# Designing a nanobody against an archaeal PIG-L family deacetylase

Target, a PIG-L family deacetylase from Archaea: MKETVLVIAAHNDDQIIGAGGVLAKYAKQGKRIVTIVCSFGVVSHPHLRAEVIKKCRLEECKKADGLLGFAETIYLGLKESKFKDEFKKEAVRERIKDILKKEKPRMIFTHGLDDFHPDHKEVYNFVESIISKNQINCPVFSFDVWSVVKLRKRDLPKMVVNIDDTFGLKMKAILLHESQFSVWMIGMWLLLWKVILKDWLSGKLYGHKYAEVFYRLR

Starting nanobody, numbered sequentially rather than by an antibody scheme: QVQLVESGGGLVQPGGSLRLSCAASGITSGNNFMGWYRQAPGKQRELVARSSSFGLIEYADSVKGRFTISRDNDKSTVYLQMNSLKPEDTAVYYCNIEEFDWDAPGPRNSWGQGTQVTVSS

Computed backbone of the complex, before any changes:
Amino acid sequence: MKETVLVIAAHNDDQIIGAGGVLAKYAKQGKRIVTIVCSFGVVSHPHLRAEVIKKCRLEECKKADGLLGFAETIYLGLKESKFKDEFKKEAVRERIKDILKKEKPRMIFTHGLDDFHPDHKEVYNFVESIISKNQINCPVFSFDVWSVVKLRKRDLPKMVVNIDDTFGLKMKAILLHESQFSVWMIGMWLLLWKVILKDWLSGKLYGHKYAEVFYRLR
Amino acid sequence: QVQLVESGGGLVQPGGSLRLSCAASGITSGNNFMGWYRQAPGKQRELVARSSSFGLIEYADSVKGRFTISRDNDKSTVYLQMNSLKPEDTAVYYCNIEEFDWDAPGPRNSWGQGTQVTVSS
């Protein structure tokens, strides 16, 4: 039976931006990659109908999962900007608990404390709460999507993964999220360049061309 | 049940190098971290480096760039290459395995007996 690596992400593509290199590496090794995406991310296109954006993002995710060899993406459908209240709902908590019991993941990746996006912080807080209740019995690592380059000692990564062989796949998978890279989405283009720079600098620091870095939460 | 056997400690001059190894037997979970902690006299035991069974590596800030951990999955052995040693690296180095089992209430830790590393000017 395949070993499961689980990702808990706020929005579609956060898991690829933060950990796409290492996840592609594990997929190549035959591991089962399962992602829980909390919301569909429809707020980023306020001029379009939510159902149109939802369909686009689901198709993009399917293409990216196919490229990377990921097994499944599970959408919780939580309301953006309302995650604190959404995680209080028993139905949401039970759904996540059932996924954890079914998958029994060997490792979890999720958002980090220093991410400045409010939804990412609420995912971090929720995962920390289930760790403190002993509902997770595996290592848990955090990635960053919206954070600045850290130079302080406490912000140095705890885990460093060489992604020279999967960096190209990571970039292709990010760009398959075409709805996020229209001419009107300048912030997403800037995020792409930040990701490239961060992975390149991390690689140079640790003797690789590219690397992904993580903090251990458990 | 898990037995950890360390080797490779000793006395070395500042700037020198040592290579520690730790062989494990009786491992019950394939989902684990193996690595090294150290404890200087009068100080708390601190993480030095550890490697997961999935190839993820963690270093203490104080040893980054000087120490390198590696893991031989076939032999259940972890190695710590210590370069550019300083007097403040003097401590007893303990091998550790932290095992995760979904059916247990939390991680299980096992420790070796320790090996002395002394960096003397």
């Amino acid at each position: 039976m395949k070993e499961t690596v689980l990702v808990i992400a706020a929005h579609n593509d956060d898991q690829i931006i933060g950990a796409g290199g290492v996840l592609a590496k594990y997929a190549k090794q035959g591991k089962r990659i399962v992602t829980i995406v909390c919301s569909f991310g429809v707020v980023s296109h306020p001029h379009l109908r939510a159902e149109v954006i939802k369909k686009c993002r689901l198709e993009e995710c399917k293409k990216a999962d196919g490229l990377l060899g990921f097994a499944e993406t599970i959408y919780l459908g939580l309301k953006e900007s309302k995650f604190k209240d959404e995680f209080k709902k028993e139905a949401v908590r039970e759904r996540i608990k059932d996924i954890l019991k079914k998958e029994k993941p060997r490792m979890i990746f999720t958002h980090g404390l220093d991410d400045f996006h409010p939804d990412h912080k609420e995912v971090y807080n929720f995962v920390e709460s289930i760790i403190s209740k002993n509902q997770i019995n595996c290592p848990v690592f955090s990635f960053d999507v919206w954070s600045v380059v850290k130079l302080r000692k406490r912000d140095l990564p705890k885990m460093v993964v060489n992604i020279d062989d999967t960096f190209g796949l990571k970039m292709k998978a990010i760009l398959l999220h075409e709805s996020q890279f229209s001419v009107w989405m300048i912030g997403m283009w800037l995020l792409l360049w930040k990701v490239i720079l961060k992975d390149w600098l991390s690689g140079k620091l640790y003797g690789h061309k590219y690397a992904e870095v993580f903090y251990r939460l458990r | 049940q898990v037995q950890l056997v360390e080797s490779g400690g000793g006395l070395v001059q500042p700037g020198g190098s040592l290579r520690l190894s730790c062989a494990a037997s009786g491992i019950t979970s394939g989902n684990n971290f193996m690595g090294w902690y150290r404890q200087a006299p009068g100080k708390q035991r601190e993480l030095v480096a550890r490697s997961s069974s999935f190839g993820l590596i963690e270093y203490a800030d104080s040893v980054k760039g000087r120490f390198t951990i590696s893991r031989d999955n076939d032999k259940s052995t972890v190695y710590l290459q210590m370069n550019s040693l300083k007097p403040e690296d003097t401590a007893v180095y303990y091998c550790n395995i932290e095992e995760f089992d979904w059916d247990a209430p939390g991680p299980r830790n096992s420790w070796g007996q320790g090996t002395q590393v002394t960096v003397s000017s």

All structures and binding effects described here are predicted by computation, not measured.

## Variant 1

Problem: In the binder's CDR3, what does changing aspartate 101 to threonine do?

Solution: The variant comes out far behind the starting design, our first baseline, in the prediction. Asp101 only grazes target Asn137, and the threonine variant cannot be placed with confidence. So light a contact does not explain the loss; aspartate may help shape the loop.

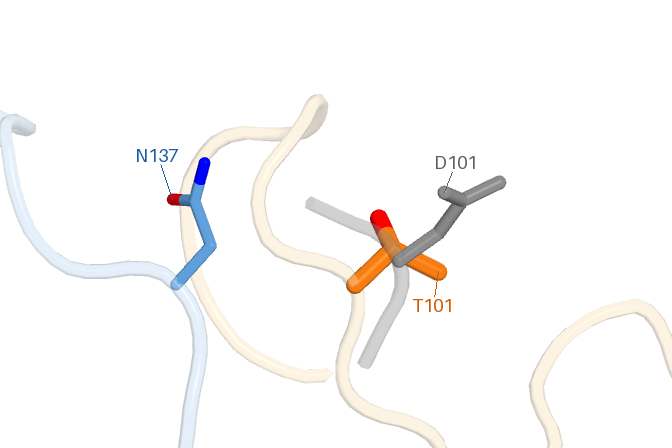
Aspartate 101 to threonine near target Asn137, with the old side chain gray, the new one orange and target residues blue. Only one of the repeated predictions is pictured each time, with dashes for its possible hydrogen bonds; some don't hold up in repeat predictions, and the text doesn't count them.

## Variant 2

Problem: How does phenylalanine 100 to glutamate, also in CDR3, fare?

Solution: The modelled interface deteriorates sharply. Phe100 rests against target Cys138 and Pro139, whereas the variant has no reliable pose. A charged carboxylate is probably a poor partner for this nonpolar patch.

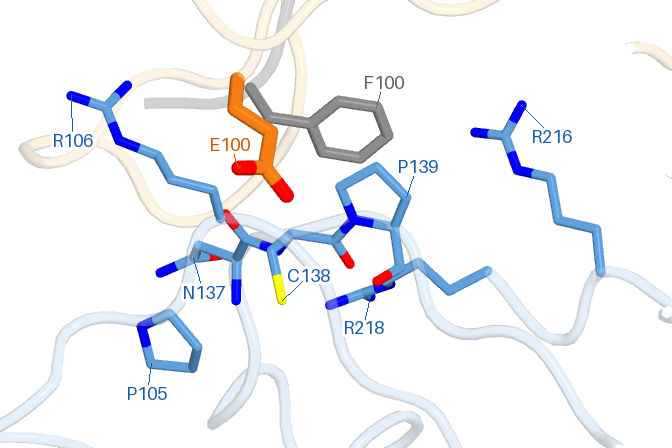
Phenylalanine 100 to glutamate, overlaid on the baseline pose near target Cys138 and Pro139.

## Variant 3

Problem: What about phenylalanine 100 to leucine?

Solution: This edit is expected to reduce affinity, though less than glutamate. Leucine keeps the position nonpolar, yet its placement against target Cys138 and Pro139 is uncertain. Hydrophobicity alone seems insufficient here.

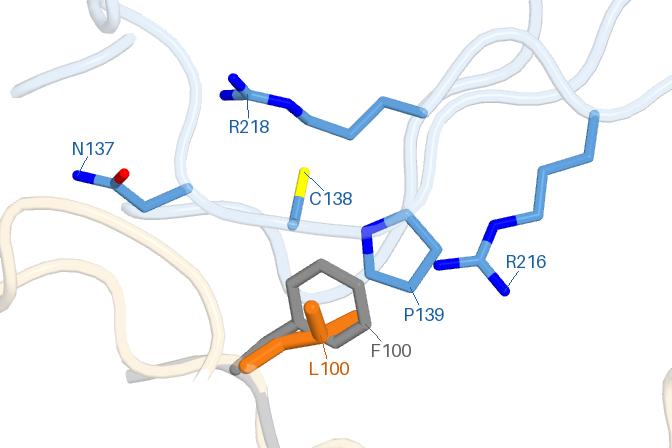
Phenylalanine 100 to leucine, overlaid on the baseline pose near target Cys138 and Pro139.

## Variant 4

Problem: What follows from pairing asparagine 31 to histidine in CDR1 with phenylalanine 54 to tyrosine in CDR2?

Solution: The pair falls behind in the prediction. Binder Asn31 lies against target Arg106 and hydrogen-bonds to its backbone. Binder Phe54 nestles among target Glu3, Tyr26, Lys31, Arg106 and Met107, with a backbone hydrogen bond to Tyr26. The larger replacements might crowd these sites, but the pose is uncertain and neither edit can be singled out.

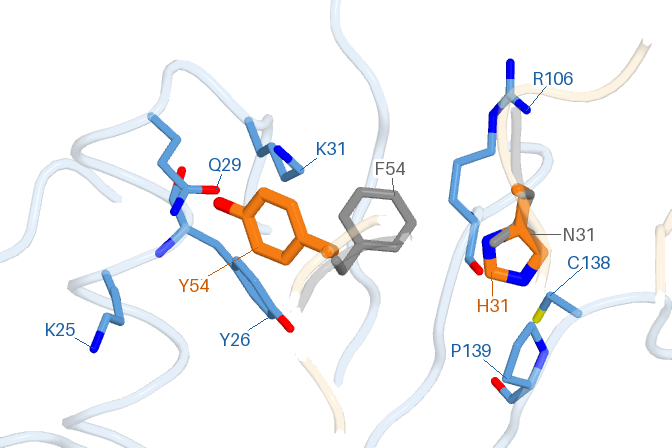
Asparagine 31 to histidine and phenylalanine 54 to tyrosine, overlaid on the baseline pose near target Tyr26, Lys31 and Arg106.

## Variant 5

Problem: How does CDR3 respond to aspartate 103 to glutamate together with proline 105 to glutamine?

Solution: A large drop in affinity is predicted. Binder Asp103 and Pro105 merely brush target Lys104 and Asn137, respectively, and the variant yields no dependable pose. Those contacts explain little, although either edit could alter the loop's shape.

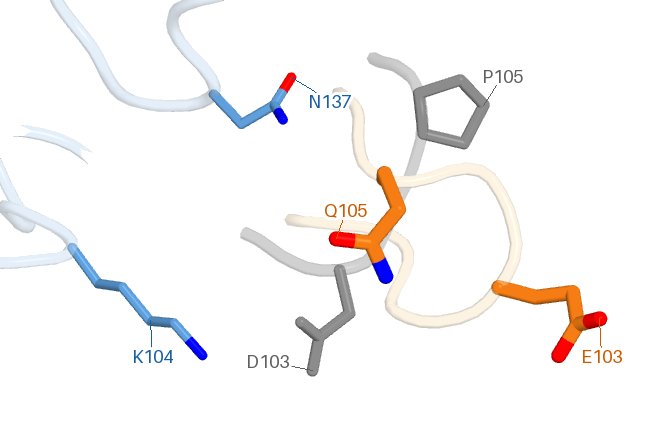
Aspartate 103 to glutamate and proline 105 to glutamine, overlaid on the baseline pose near target Lys104 and Asn137.

## Variant 6

Problem: What happens with phenylalanine 33 to tyrosine in CDR1 plus tryptophan 102 to serine in CDR3?

Solution: The modelled interface deteriorates badly, with no trustworthy pose. Binder Phe33 contacts target Pro139, Phe141, Met159 and Arg216. Binder Trp102 spreads across target Leu100, Lys104, Pro105, Ile136, Asn137 and Cys138. Serine is too small to cover that surface, but the tyrosine may share the blame.

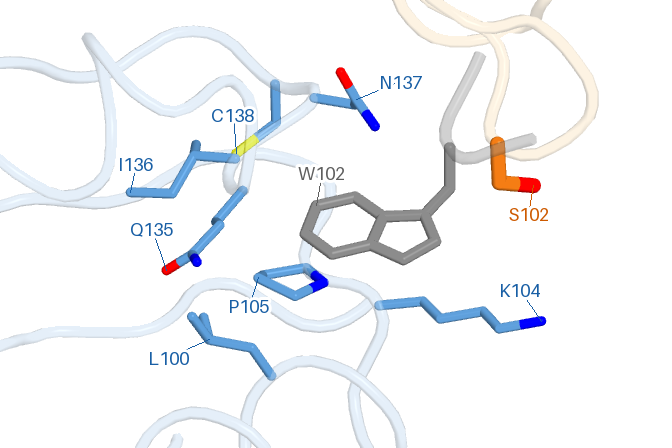
Tryptophan 102 to serine, overlaid on the baseline pose near target Leu100, Lys104, Pro105 and Ile136.

## Variant 7

Problem: What is the effect of aspartate 103 to proline alone?

Solution: Predicted affinity declines. Asp103 makes only glancing contact with target Lys104, and where the proline sits is uncertain. Losing a negative charge near lysine, or constraining the CDR3 backbone, could be responsible.

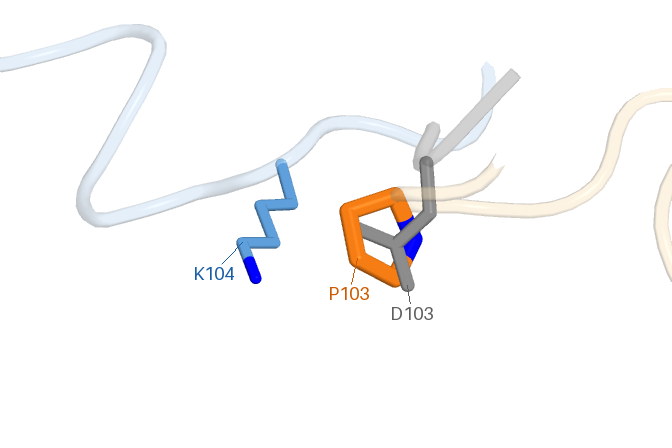
Aspartate 103 to proline, overlaid on the baseline pose near target Lys104.

## Variant 8

Problem: How does glutamate 98 to tyrosine, in CDR3, compare with the baseline?

Solution: It comes out far behind in the prediction. Glu98 forms a salt bridge with target Arg216, which neutral tyrosine cannot reproduce, and the variant lacks a convincing pose. The acid may be especially useful because binder Arg50 also lies near that positive charge.

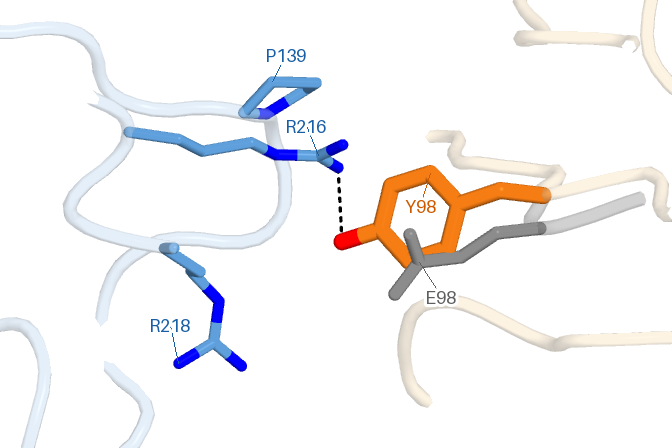
Glutamate 98 to tyrosine near target Pro139, Arg216 and Arg218.

## Variant 9

Problem: In CDR1, what does glycine 30 to aspartate do?

Solution: The edit is expected to enhance affinity, and this variant becomes the baseline. Gly30 has no lasting target contact, while Asp30 hydrogen-bonds through its backbone to target Arg106. A negative side chain plausibly suits that positive neighbor.

Elsewhere, binder Trp102 gains hydrogen bonds to the backbone of target Pro105 and Asn137, and binder Phe100 reaches target Arg218. Binder Phe33 and Phe54 lose contact with target Met159 and Tyr26, respectively, so the gain may reflect a wider adjustment.

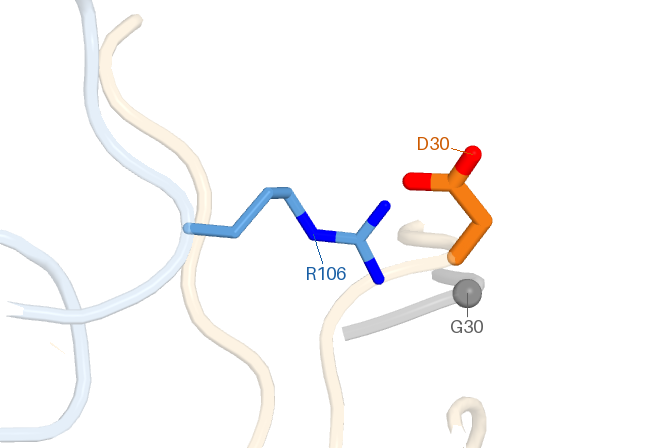
Glycine 30 to aspartate beside target Arg106.

## Variant 10

Problem: What results from two CDR2 edits, glycine 55 to aspartate and glutamate 58 to glutamine?

Solution: The modelled interface improves greatly, and both edits enter the baseline. Gly55 has no persistent contact, whereas Asp55 lightly touches target Lys25, Gln29, Val160 and Val161. Glu58 only skims target Phe141, Pro157 and Arg216, but Gln58 settles against Pro157, Lys158 and Met159.

Binder Phe33 also gains packing with target Phe141 and Met159, while binder Phe100 leaves target Asn137 and Arg218. Neutral glutamine may lie more easily on a partly nonpolar surface, and aspartate may suit nearby Lys25, but their contributions cannot be separated.

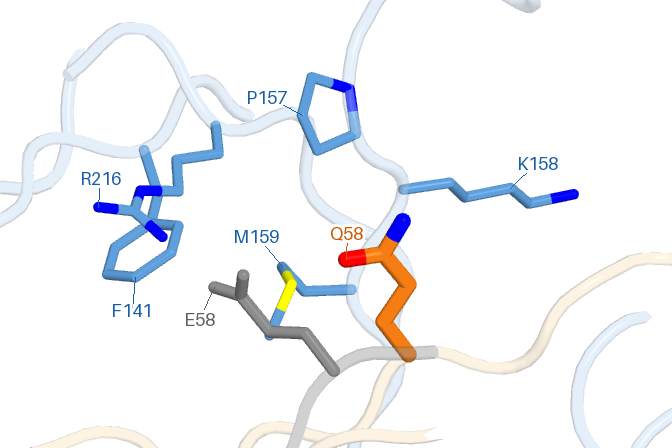
Glutamate 58 to glutamine near target Pro157, Lys158 and Met159.

## Variant 11

Problem: How does glycine 106 to proline, in CDR3, fare?

Solution: Predicted affinity is essentially unchanged, and the baseline stays. Neither residue makes sustained contact with the target, and the loop apparently tolerates a stiffer backbone here.

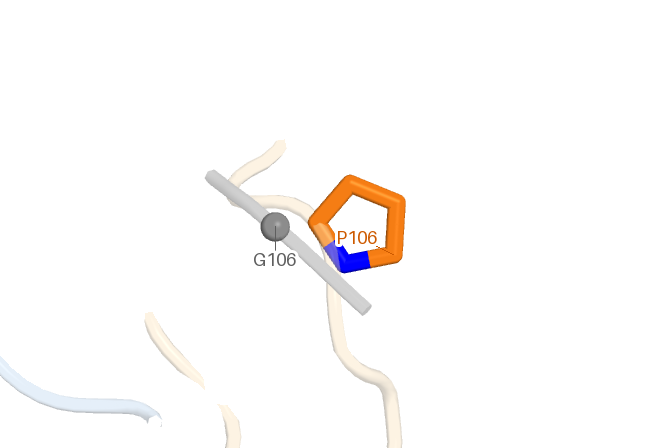
Glycine 106 to proline, with no target residue close enough to be drawn.

## Variant 12

Problem: What does leucine 56 to phenylalanine do in CDR2?

Solution: It is expected to reduce affinity severely. Leu56 fits among target Met107, Phe141, Met159, Val161 and Phe214, of which Phe56 keeps only Phe141 and Met159. The backbone hydrogen bond between binder Ile57 and target Val160 also disappears, as does Gln58's packing on target Met159. Despite some new contacts in the other loops, the ring seems too bulky for this hydrophobic pocket.

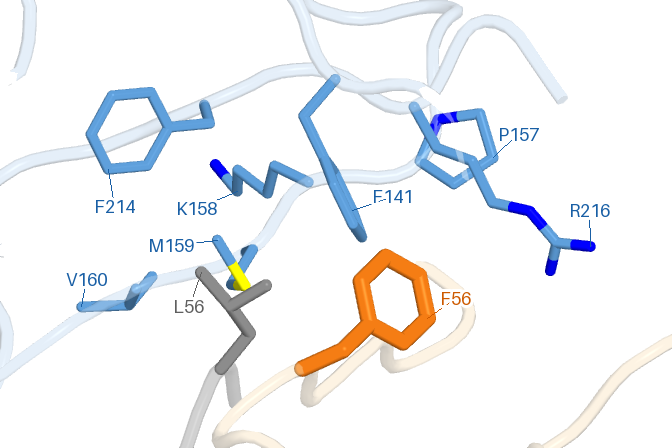
Leucine 56 to phenylalanine near target Phe141, Met159, Val160 and Phe214.

## Variant 13

Problem: What comes of combining phenylalanine 100 to proline with aspartate 103 to glutamate in CDR3?

Solution: The combination lands far behind in the prediction and cannot be positioned reliably. In this baseline, binder Phe100 lies on target Cys138 and Pro139, and binder Asp103 forms a salt bridge with target Lys104. Proline could distort the loop, or the longer acid could misplace its charge. Glu103 appears in Variant 5 too, but neither variant isolates it.

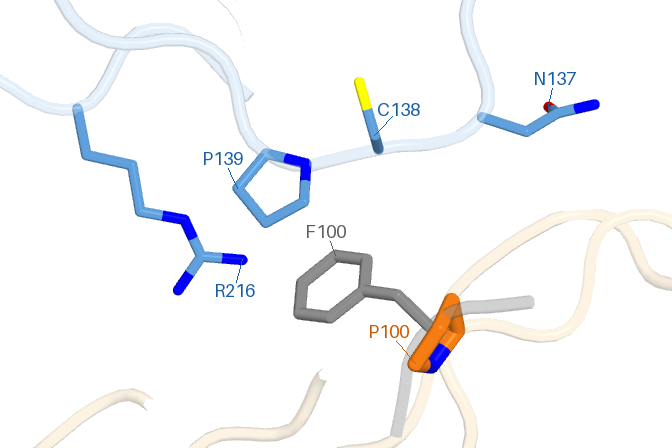
Phenylalanine 100 to proline, overlaid on the baseline pose near target Cys138 and Pro139.

## Variant 14

Problem: What does phenylalanine 33 to tyrosine do on its own?

Solution: The modelled interface deteriorates markedly. Tyr33 retains target Pro139, Phe141 and Met159 but loses the contact with Arg216. The added hydroxyl probably fits poorly in these largely nonpolar surroundings. The loss in Variant 6 therefore cannot simply be assigned to removing tryptophan.

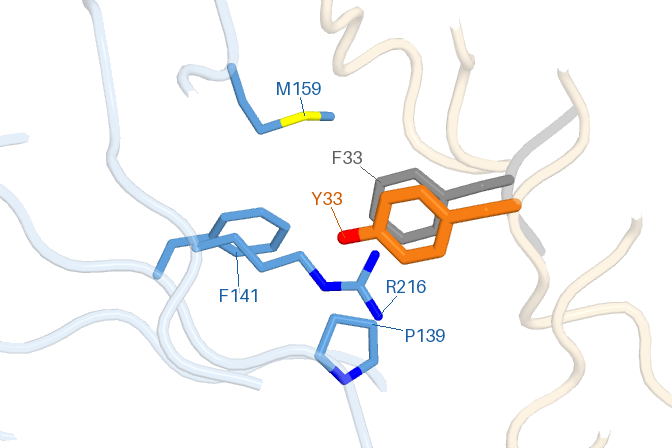
Phenylalanine 33 to tyrosine among target Pro139, Phe141, Met159 and Arg216.

## Variant 15

Problem: How does tyrosine 59 to lysine, in CDR2, compare?

Solution: This variant trails the baseline in the prediction. Tyr59 leans on target Tyr206, while Lys59 finds no stable partner. A flexible, charged chain seems a poor substitute for ring-to-ring packing.

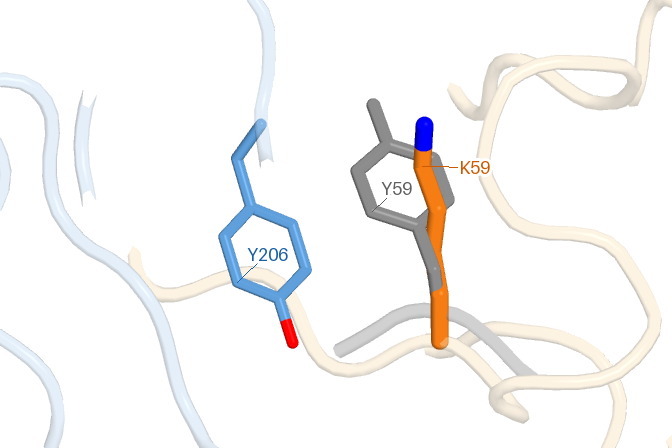
Tyrosine 59 to lysine near target Tyr206.

## Variant 16

Problem: What happens with phenylalanine 100 to isoleucine in CDR3?

Solution: The variant comes out ahead in the prediction and becomes the baseline. Ile100 keeps target Pro139 but gives up Cys138. Elsewhere, binder Asp55 gains a hydrogen bond to target Gln29, and binder Phe33 loses target Phe141.

The local contacts do not explain the gain. Isoleucine branches closer to the backbone than leucine and may support the loop better, although leucine was tested on an earlier baseline.

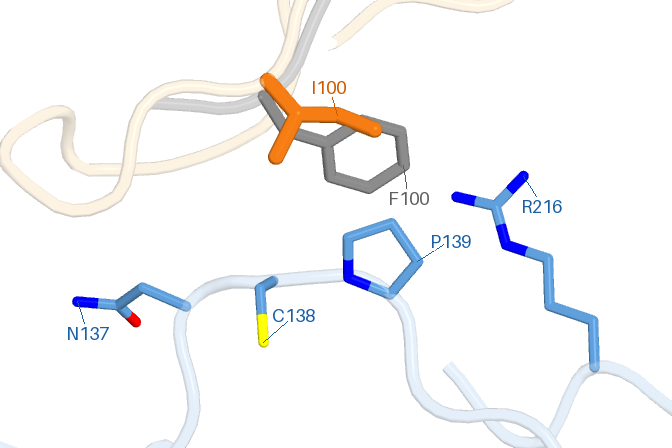
Phenylalanine 100 to isoleucine near target Cys138 and Pro139.

## What this target wants

The best design overall is Variant 16, which is far ahead of the start in the prediction and has a confidently modelled interface. It carries glycine 30 to aspartate, glycine 55 to aspartate, glutamate 58 to glutamine and phenylalanine 100 to isoleucine.

Final nanobody: QVQLVESGGGLVQPGGSLRLSCAASGITSDNNFMGWYRQAPGKQRELVARSSSFDLIQYADSVKGRFTISRDNDKSTVYLQMNSLKPEDTAVYYCNIEEIDWDAPGPRNSWGQGTQVTVSS

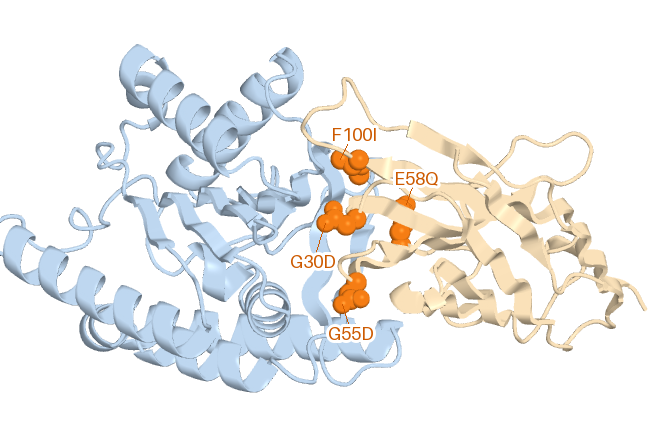
The final complex, with the target pale blue, the binder pale orange and side chains that differ from the start as orange spheres.

The predictions favor a closely fitted hydrophobic center: binder Leu56 in the pocket lined by target Met107, Phe141 and Val161, and binder Phe33 and Ile100 against target Pro139. Binder Tyr59 supplies a ring for target Tyr206. Binder Trp102 and Phe54 make broad contacts worth preserving, though neither is edited alone.

Around that center, they favor acids facing the target's basic residues: binder Asp30 with Arg106, Glu98 with Arg216 and Asp103 with Lys104. Binder Asp55 and Gln58 are favored as a pair. The best model also keeps hydrogen bonds from binder Asn31 and Ile57 to the backbone of target Arg106 and Val160, respectively.

They disfavor a ring at binder position 56, a hydroxyl at 33, lysine at 59, glutamate or leucine at 100, and loss of the acid at 98. They also advise caution at binder Asp101 and Asp103, where even a lightly contacting residue can be costly to replace.